# Interface edits in a minibinder against a Mangrovimonas YceI-like protein

Target, the lipid/polyisoprenoid-binding YceI-like domain-containing protein from Mangrovimonas: MKLCVKTLRILLIGFLLCSSYIMKSQTYDVANGTAFFKAKISINSYTGESKELKGHLDVDTGEFEFHVAVNSIDTGINKRNEHMFELLKSKEYTYVTFKGTLGQPLDVESLGSQTITARGTFTLVGTSKEVSIPLEFSKEKDGIRLKASWKLLITDYNLEPPTKALMKVKDEHEMGVDALLRKD

Starting design, a 64-residue minibinder: QTKKEKIMELAKELVTLYEEKGDNMSKKDEKEMEKIADKLAKLIKDEDNEVIEEVEELIWAVGN

A model of the two together, with the target as the first chain:
Amino acid sequence: MKLCVKTLRILLIGFLLCSSYIMKSQTYDVANGTAFFKAKISINSYTGESKELKGHLDVDTGEFEFHVAVNSIDTGINKRNEHMFELLKSKEYTYVTFKGTLGQPLDVESLGSQTITARGTFTLVGTSKEVSIPLEFSKEKDGIRLKASWKLLITDYNLEPPTKALMKVKDEHEMGVDALLRKD
Amino acid sequence: QTKKEKIMELAKELVTLYEEKGDNMSKKDEKEMEKIADKLAKLIKDEDNEVIEEVEELIWAVGN
Repeated sequence: MKLCVKTLRILLIGFLLCSSYIMKSQTYDVANGTAFFKAKISINSYTGESKELKGHLDVDTGEFEFHVAVNSIDTGINKRNEHMFELLKSKEYTYVTFKGTLGQPLDVESLGSQTITARGTFTLVGTSKEVSIPLEFSKEKDGIRLKASWKLLITDYNLEPPTKALMKVKDEHEMGVDALLRKD
Repeated sequence: QTKKEKIMELAKELVTLYEEKGDNMSKKDEKEMEKIADKLAKLIKDEDNEVIEEVEELIWAVGN
């Protein structure tokens, strides 16, 4: 009886160790990442930027999730930030998110510079849209650099530009990210 | 007149024209407002954020 119990424990420990090794995916996490948008209004243009872009990419499956807290975005002017947080209902909708899959696997070992279209769900202020975004990947000493730039219409997310002539907000916004991804 | 005083004068002129015309804004009125907005944009381009914030808040209050 005692030998059978010891043998069972050794087999269970061996199974757990093998399962951990087999289940270990090649997941790359955002080590440091910037997300930005550019807006135009009648009397000015400005950039909102966050250095708190978070997320991960599974390089084997191409599955990814990226997010940024709305309240981490800084436009450089406190009152403008407050108006943005209210407009985006940041207390109710904490994150801007993009979740989906790369159009093809990312070959980390032979990566020079590669553009891969990402398809997925982009969610802003509780509205979700299926989008395709070209992502630029390049090899760096300690990871993978991800860059992207794309256009977004705020009316697609039920954010109405003011219709009055005094303060006009351009519907089209430039969006972008620049992130270093590192393997866990 | 200081640069800031000129900036605030233009911002108030813009607000006054908007409030006086309201929904009765003609194409001529819109061009006049664009002209004022262009002058204002040029003046605030290199200003401190505190001045820019003050202008934006004045204009934001009317539109929102």

The site comprises three stretches of the target: I41 to N44, G76 to H83, and the loop from P162 to K168. In the starting design, binder helix 1 meets target K164 and L166, and helix 2 meets target I43, A165 and L166. Helix 3 reaches all three stretches, turning its glutamates toward target K79, R80 and H83.

All structures and outcomes here are computed predictions, and none is an experimental measurement. Each candidate is made from, and compared with, the best design so far, called the incumbent.

## Candidate 1: E53V + E56W + V62H

The complex bearing E53V + E56W + V62H is predicted to be far looser than the incumbent's. In the incumbent, binder E53 hydrogen-bonds to the backbone of target K79, and binder V62 rests on target L166. Binder E56 hydrogen-bonds to target N44 and forms a salt bridge with target R80. The candidate cannot be placed reliably, plausibly because valine and tryptophan cannot replace the two carboxylates.

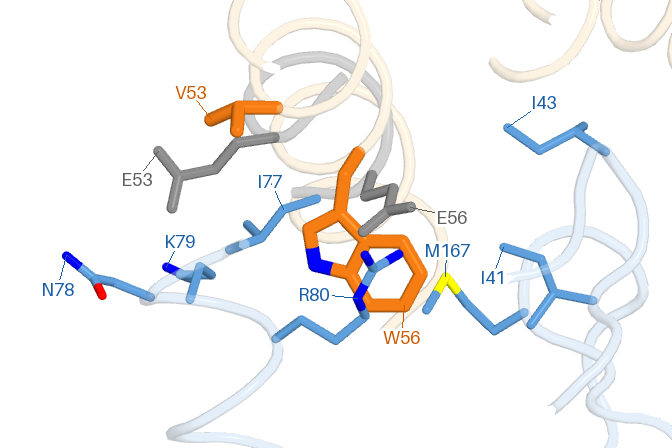
Binder edits E56W and E53V are shown with target I77, K79 and R80, with old side chains gray, new ones orange and target residues blue. Each close-up shows one of several predicted models, with close polar atoms joined by dashes; the description keeps to bonds found in a majority of the models.

## Candidate 2: E53A + E56R + E57A

Introducing E53A + E56R + E57A is expected to lower binding sharply. The edits remove three acids, including binder E57, which hydrogen-bonds to target H83, and put an arginine opposite target R80. No dependable binding mode emerges. A likely cause is the loss of charge complementarity with this basic patch.

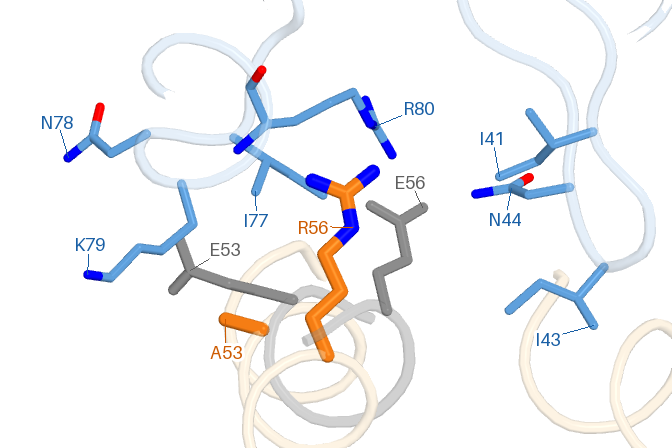
Binder edits E56R and E53A are overlaid on the incumbent's pose, with target N44, K79 and R80.

## Candidate 3: A41D + I52F + I59D

The modelled interaction with the A41D + I52F + I59D variant suffers greatly. Beforehand, binder A41 touches target I43, binder I52 touches target I77, and binder I59 lies among target I43, L166 and M167. The new arrangement is uncertain, but burying aspartates against these nonpolar side chains would probably be costly.

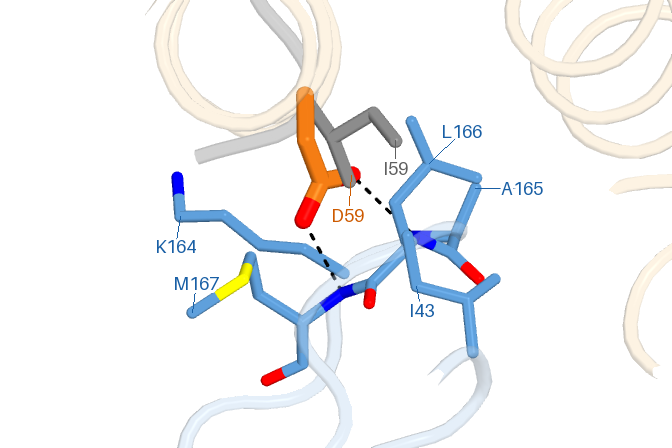
Binder edit I59D is shown with target I43, L166 and M167.

## Candidate 4: A41R + W60S

Checked in silico, A41R + W60S looks like a large downgrade. A long, charged side chain replaces the alanine beside target I43, and serine replaces the ring that covers target H83. Either could explain why the binder finds no convincing position.

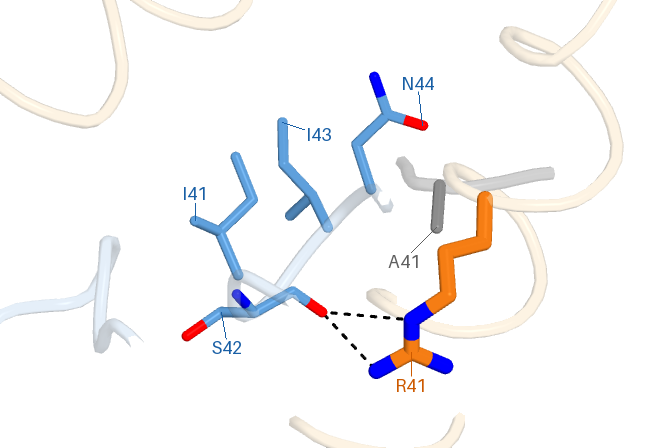
Binder edit A41R is shown with target I41, S42, I43 and N44.

## Candidate 5: L40I + W60K

With L40I + W60K, the predicted complex is much looser than the incumbent's. Binder L40 and W60 originally contact target I43 and H83, respectively, and the new contacts cannot be assigned. Since L40I is conservative, suspicion falls on exchanging an aromatic ring for a positive charge near a basic patch.

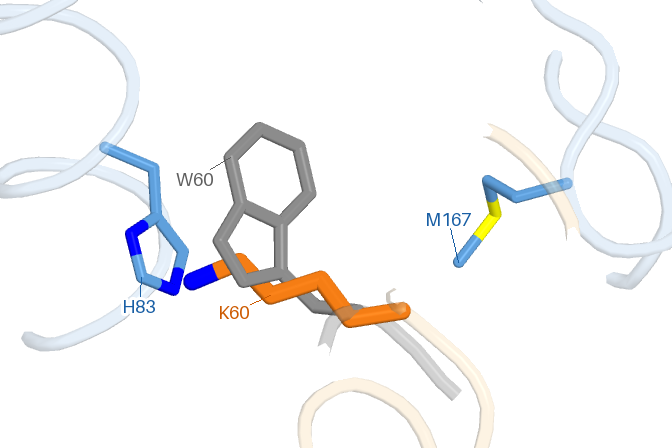
Binder edit W60K is overlaid on the incumbent's pose, with target H83 and M167.

## Candidate 6: Y18D + M33H + A37H

Introducing Y18D + M33H + A37H is predicted to reduce binding greatly. Binder H37 lies against target S42 and I43 and hydrogen-bonds to the S42 backbone, where alanine only grazes I43. Binder D18 and H33 still reach target K164 and A165, respectively, but both lose target L166, as does binder V62. The bond from binder E56 to target N44 also disappears. Uncovering the leucine probably outweighs what H37 adds.

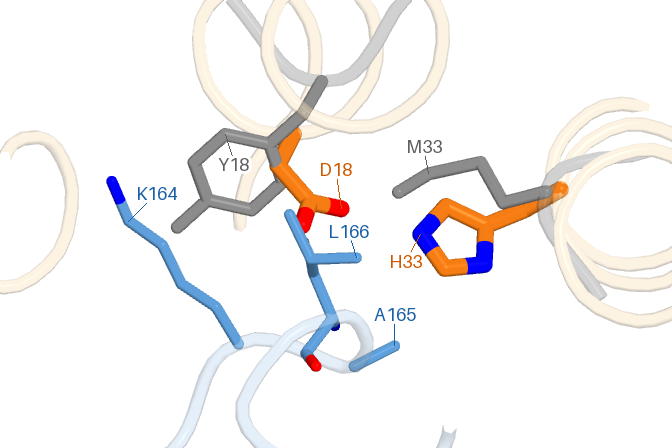
Binder edits Y18D and M33H are shown with target K164, A165 and L166.

## Candidate 7: I44F + E56F + E57Y

The computed interaction with the I44F + E56F + E57Y variant suffers severely. Aromatic rings replace an isoleucine on target I43 and the glutamates that bond to target N44, R80 and H83. No trustworthy pose results, suggesting that added bulk does not substitute for these polar pairings.

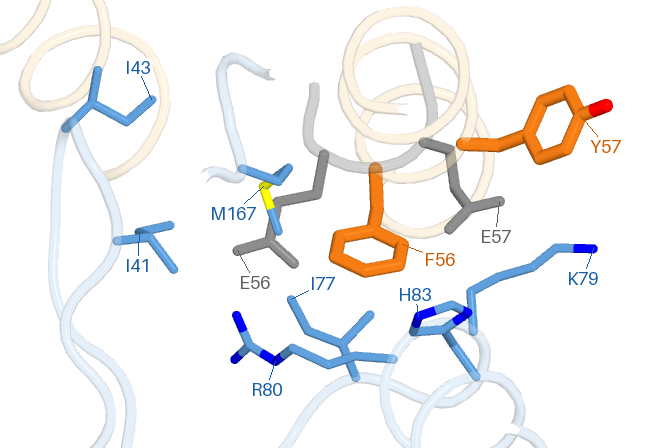
Binder edits E56F and E57Y are shown with target K79, R80 and H83.

## Candidate 8: Y18W + E19K + L58Y

In silico, Y18W + E19K + L58Y looks like an upgrade, and it becomes the incumbent. Binder W18 stays on target L166 and exchanges packing against target K164 for a hydrogen bond to its backbone. Binder positions 19 and 58 make no persistent target contact before or after.

Elsewhere, binder A37 and V55 gain target S42 and I43, respectively, and binder E53 bonds to the backbone of target N78. Packing is lost between binder E57 and target H83, and between binder V62 and target L166. The benefit could arise at position 18 or indirectly from the other edits.

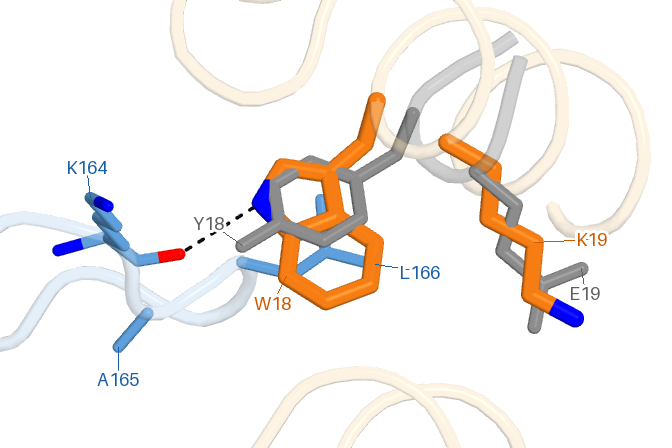
Binder edits Y18W and E19K are shown with target K164, A165 and L166.

## Candidate 9: M33F + L40I + A41S

The complex bearing M33F + L40I + A41S is predicted to be tighter, and all three edits are carried forward. Binder M33 only brushes target L166 in the incumbent, whereas F33 sits against target S42 and L166. Binder I40 retains target I43, while binder S41 makes only glancing contacts.

Binder W18 gains packing on target K164 and A165, and binder E57 on target H83, although binder L14, A37 and E56 each give up some packing. The phenyl ring may fill the space between two target loops better, but its effect is not isolated.

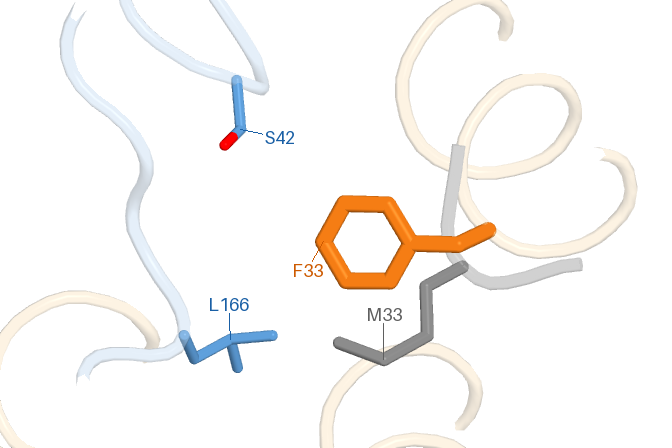
Binder edit M33F is shown with target S42 and L166.

## Candidate 10: F33M + N49D + V55L

Introducing F33M + N49D + V55L is expected to lower binding. Binder M33 keeps target L166 but loses S42. Binder D49 remains on target I77 without the hydrogen bond to the G76 backbone, perhaps because aspartate lacks asparagine's donor group. Binder L55 meets target I43 as valine does. Other losses include a backbone hydrogen bond between binder V62 and target L166, and new helix 2 contacts apparently do not compensate.

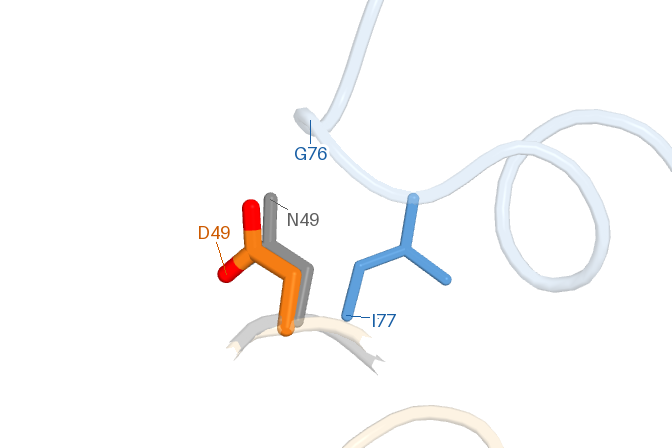
Binder edit N49D is shown with target G76 and I77.

## Candidate 11: I44N + E56H + I59S

The predicted interaction with the I44N + E56H + I59S variant suffers heavily. Two binder isoleucines that cover target I43 become polar, and the acid paired with target R80 is removed. The binder's placement is unresolved, consistent with damage to both hydrophobic packing and charge pairing.

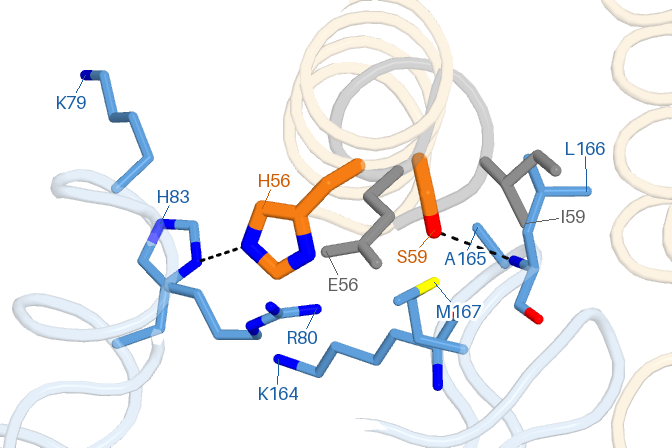
Binder edits E56H and I59S are shown with target R80, L166 and M167.

## Candidate 12: S41D + E56M

Evaluated computationally, S41D + E56M looks like a major downgrade. Methionine resembles glutamate in length but cannot reproduce its polar bonds to target N44 and R80. Aspartate also brings a charge near target I43, which serine only skims. Both explanations are tentative, since no reliable pose is obtained.

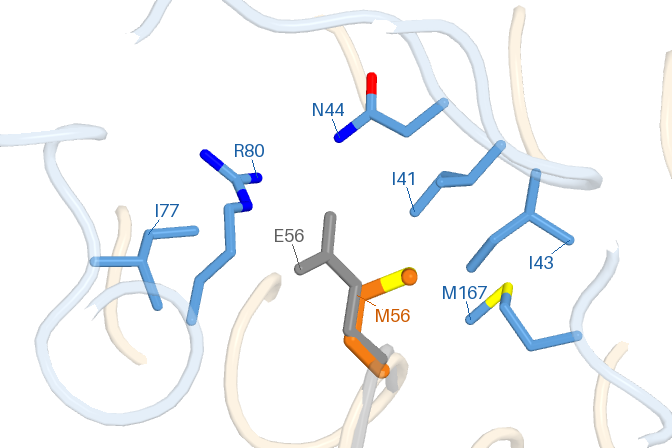
Binder edit E56M is overlaid on the incumbent's pose, with target N44, R80 and M167.

## Candidate 13: I59Y + V62M

With I59Y + V62M, the modelled complex is looser than the incumbent's. Binder Y59 keeps target I43, L166 and M167 and adds hydrogen bonds to target S42 and the L166 backbone. However, binder M62 hardly reaches target L166 and lacks valine's backbone bond to it, and binder V15 loses that leucine too. The larger side chains may disturb the fit around this loop by more than the new bonds repay.

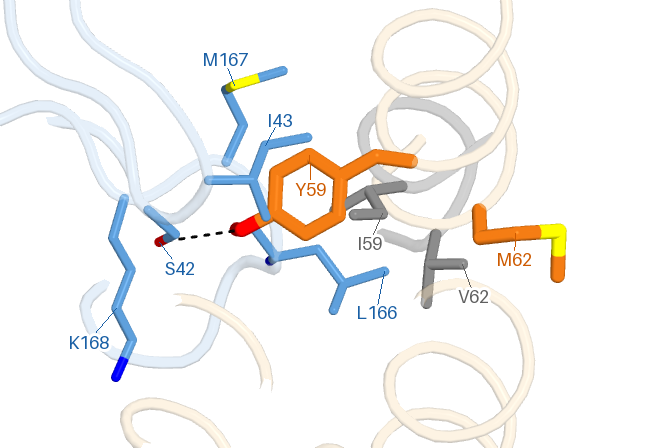
Binder edits I59Y and V62M are shown with target S42, I43, L166 and M167.

## Candidate 14: W18Y + I59V

Introducing W18Y + I59V is predicted to raise binding, and this candidate becomes the incumbent. The restored binder Y18 preserves tryptophan's packing on target K164, A165 and L166 and adds hydrogen bonds to the backbones of the first two. Binder V59, though smaller, still contacts target I43, L166 and M167. The added bonds, an easier fit at position 59, or both may be responsible. The result also cautions against crediting tryptophan alone for candidate 8.

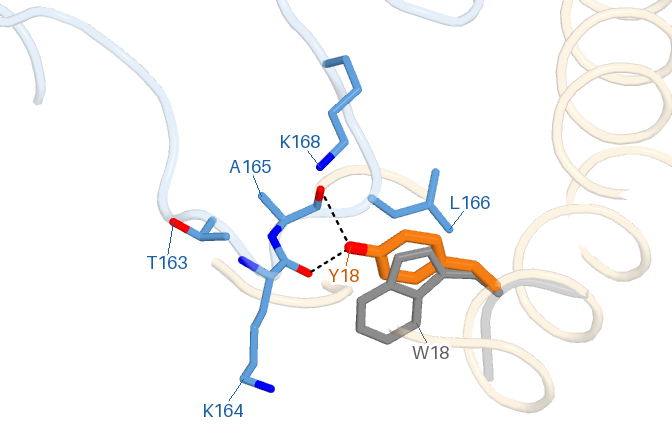
Binder edit W18Y is shown with target K164, A165 and L166.

## Candidate 15: L14W + V59L

The computed interaction with the L14W + V59L variant suffers. Binder W14 extends beyond target L166 to S42, I43 and M167, but binder L59 and V15 lose target L166. Binder Y18 also loses its packing on target K164 and its bond to the A165 backbone. The added bulk may displace neighbors that already fit the loop well.

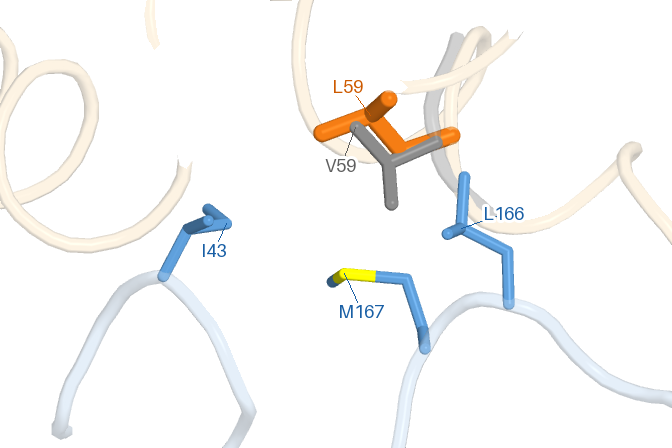
Binder edit V59L is shown with target I43, L166 and M167.

## Candidate 16: N49Q + E53R + E56D

In silico, N49Q + E53R + E56D looks like a steep downgrade. Binder Q49 and R53 lose the hydrogen bonds to the backbones of target G76 and K79, respectively, and retain little or no contact. Binder D56 keeps the salt bridge to target R80 and meets target I77, but no longer reaches target N44 or M167. Binder V15, Y18 and I52 also lose contacts, while binder E57 and W60 gain some. The salt bridge alone appears insufficient to preserve the interface.

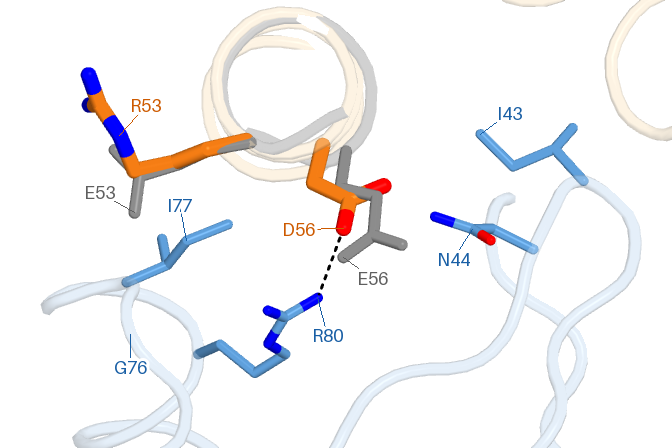
Binder edits E56D and E53R are shown with target N44, I77 and R80, with the old binder overlaid on the new pose.

## Final design: E19K + M33F + L40I + A41S + L58Y + I59V

Candidate 14 is the best design overall. It is predicted to bind far better than the starting design, and its interface is modelled with confidence.

Final sequence: QTKKEKIMELAKELVTLYKEKGDNMSKKDEKEFEKIADKISKLIKDEDNEVIEEVEEYVWAVGN

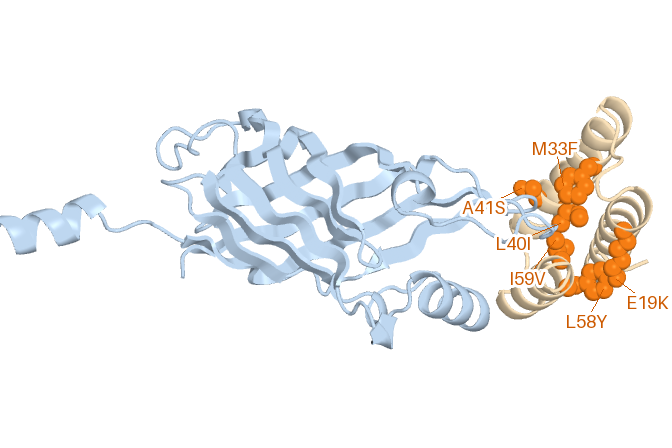
The final complex is shown with the target pale blue, the binder pale orange and side chains that differ from the start as orange spheres.

## What the target wants from a binder

Every candidate combines edits, so preferences at single positions are inferences. The predictions favor close nonpolar coverage of target I43, L166 and M167, supplied by binder L14, V15, F33, I40, V59 and V62. Binder position 59 suits a compact, beta-branched side chain. Position 18 suits an aromatic ring, with tyrosine also bonding to the backbone of target K164 and A165.

Along helix 3, the predictions favor the original polar arrangement. Binder N49 and E53 bond to the backbones of target G76 and K79, binder E56 pairs with target N44 and R80, and binder E57 bonds to target H83. Beside them, binder I52 covers target I77, and binder W60 covers target H83 and M167.

The predictions disfavor replacing binder E53, E56 or W60, placing a charge at binder position 41, or making position 59 polar. They also disfavor the larger side chains tried at binder positions 14, 59 and 62, where any added contacts come at the expense of the existing fit around target L166.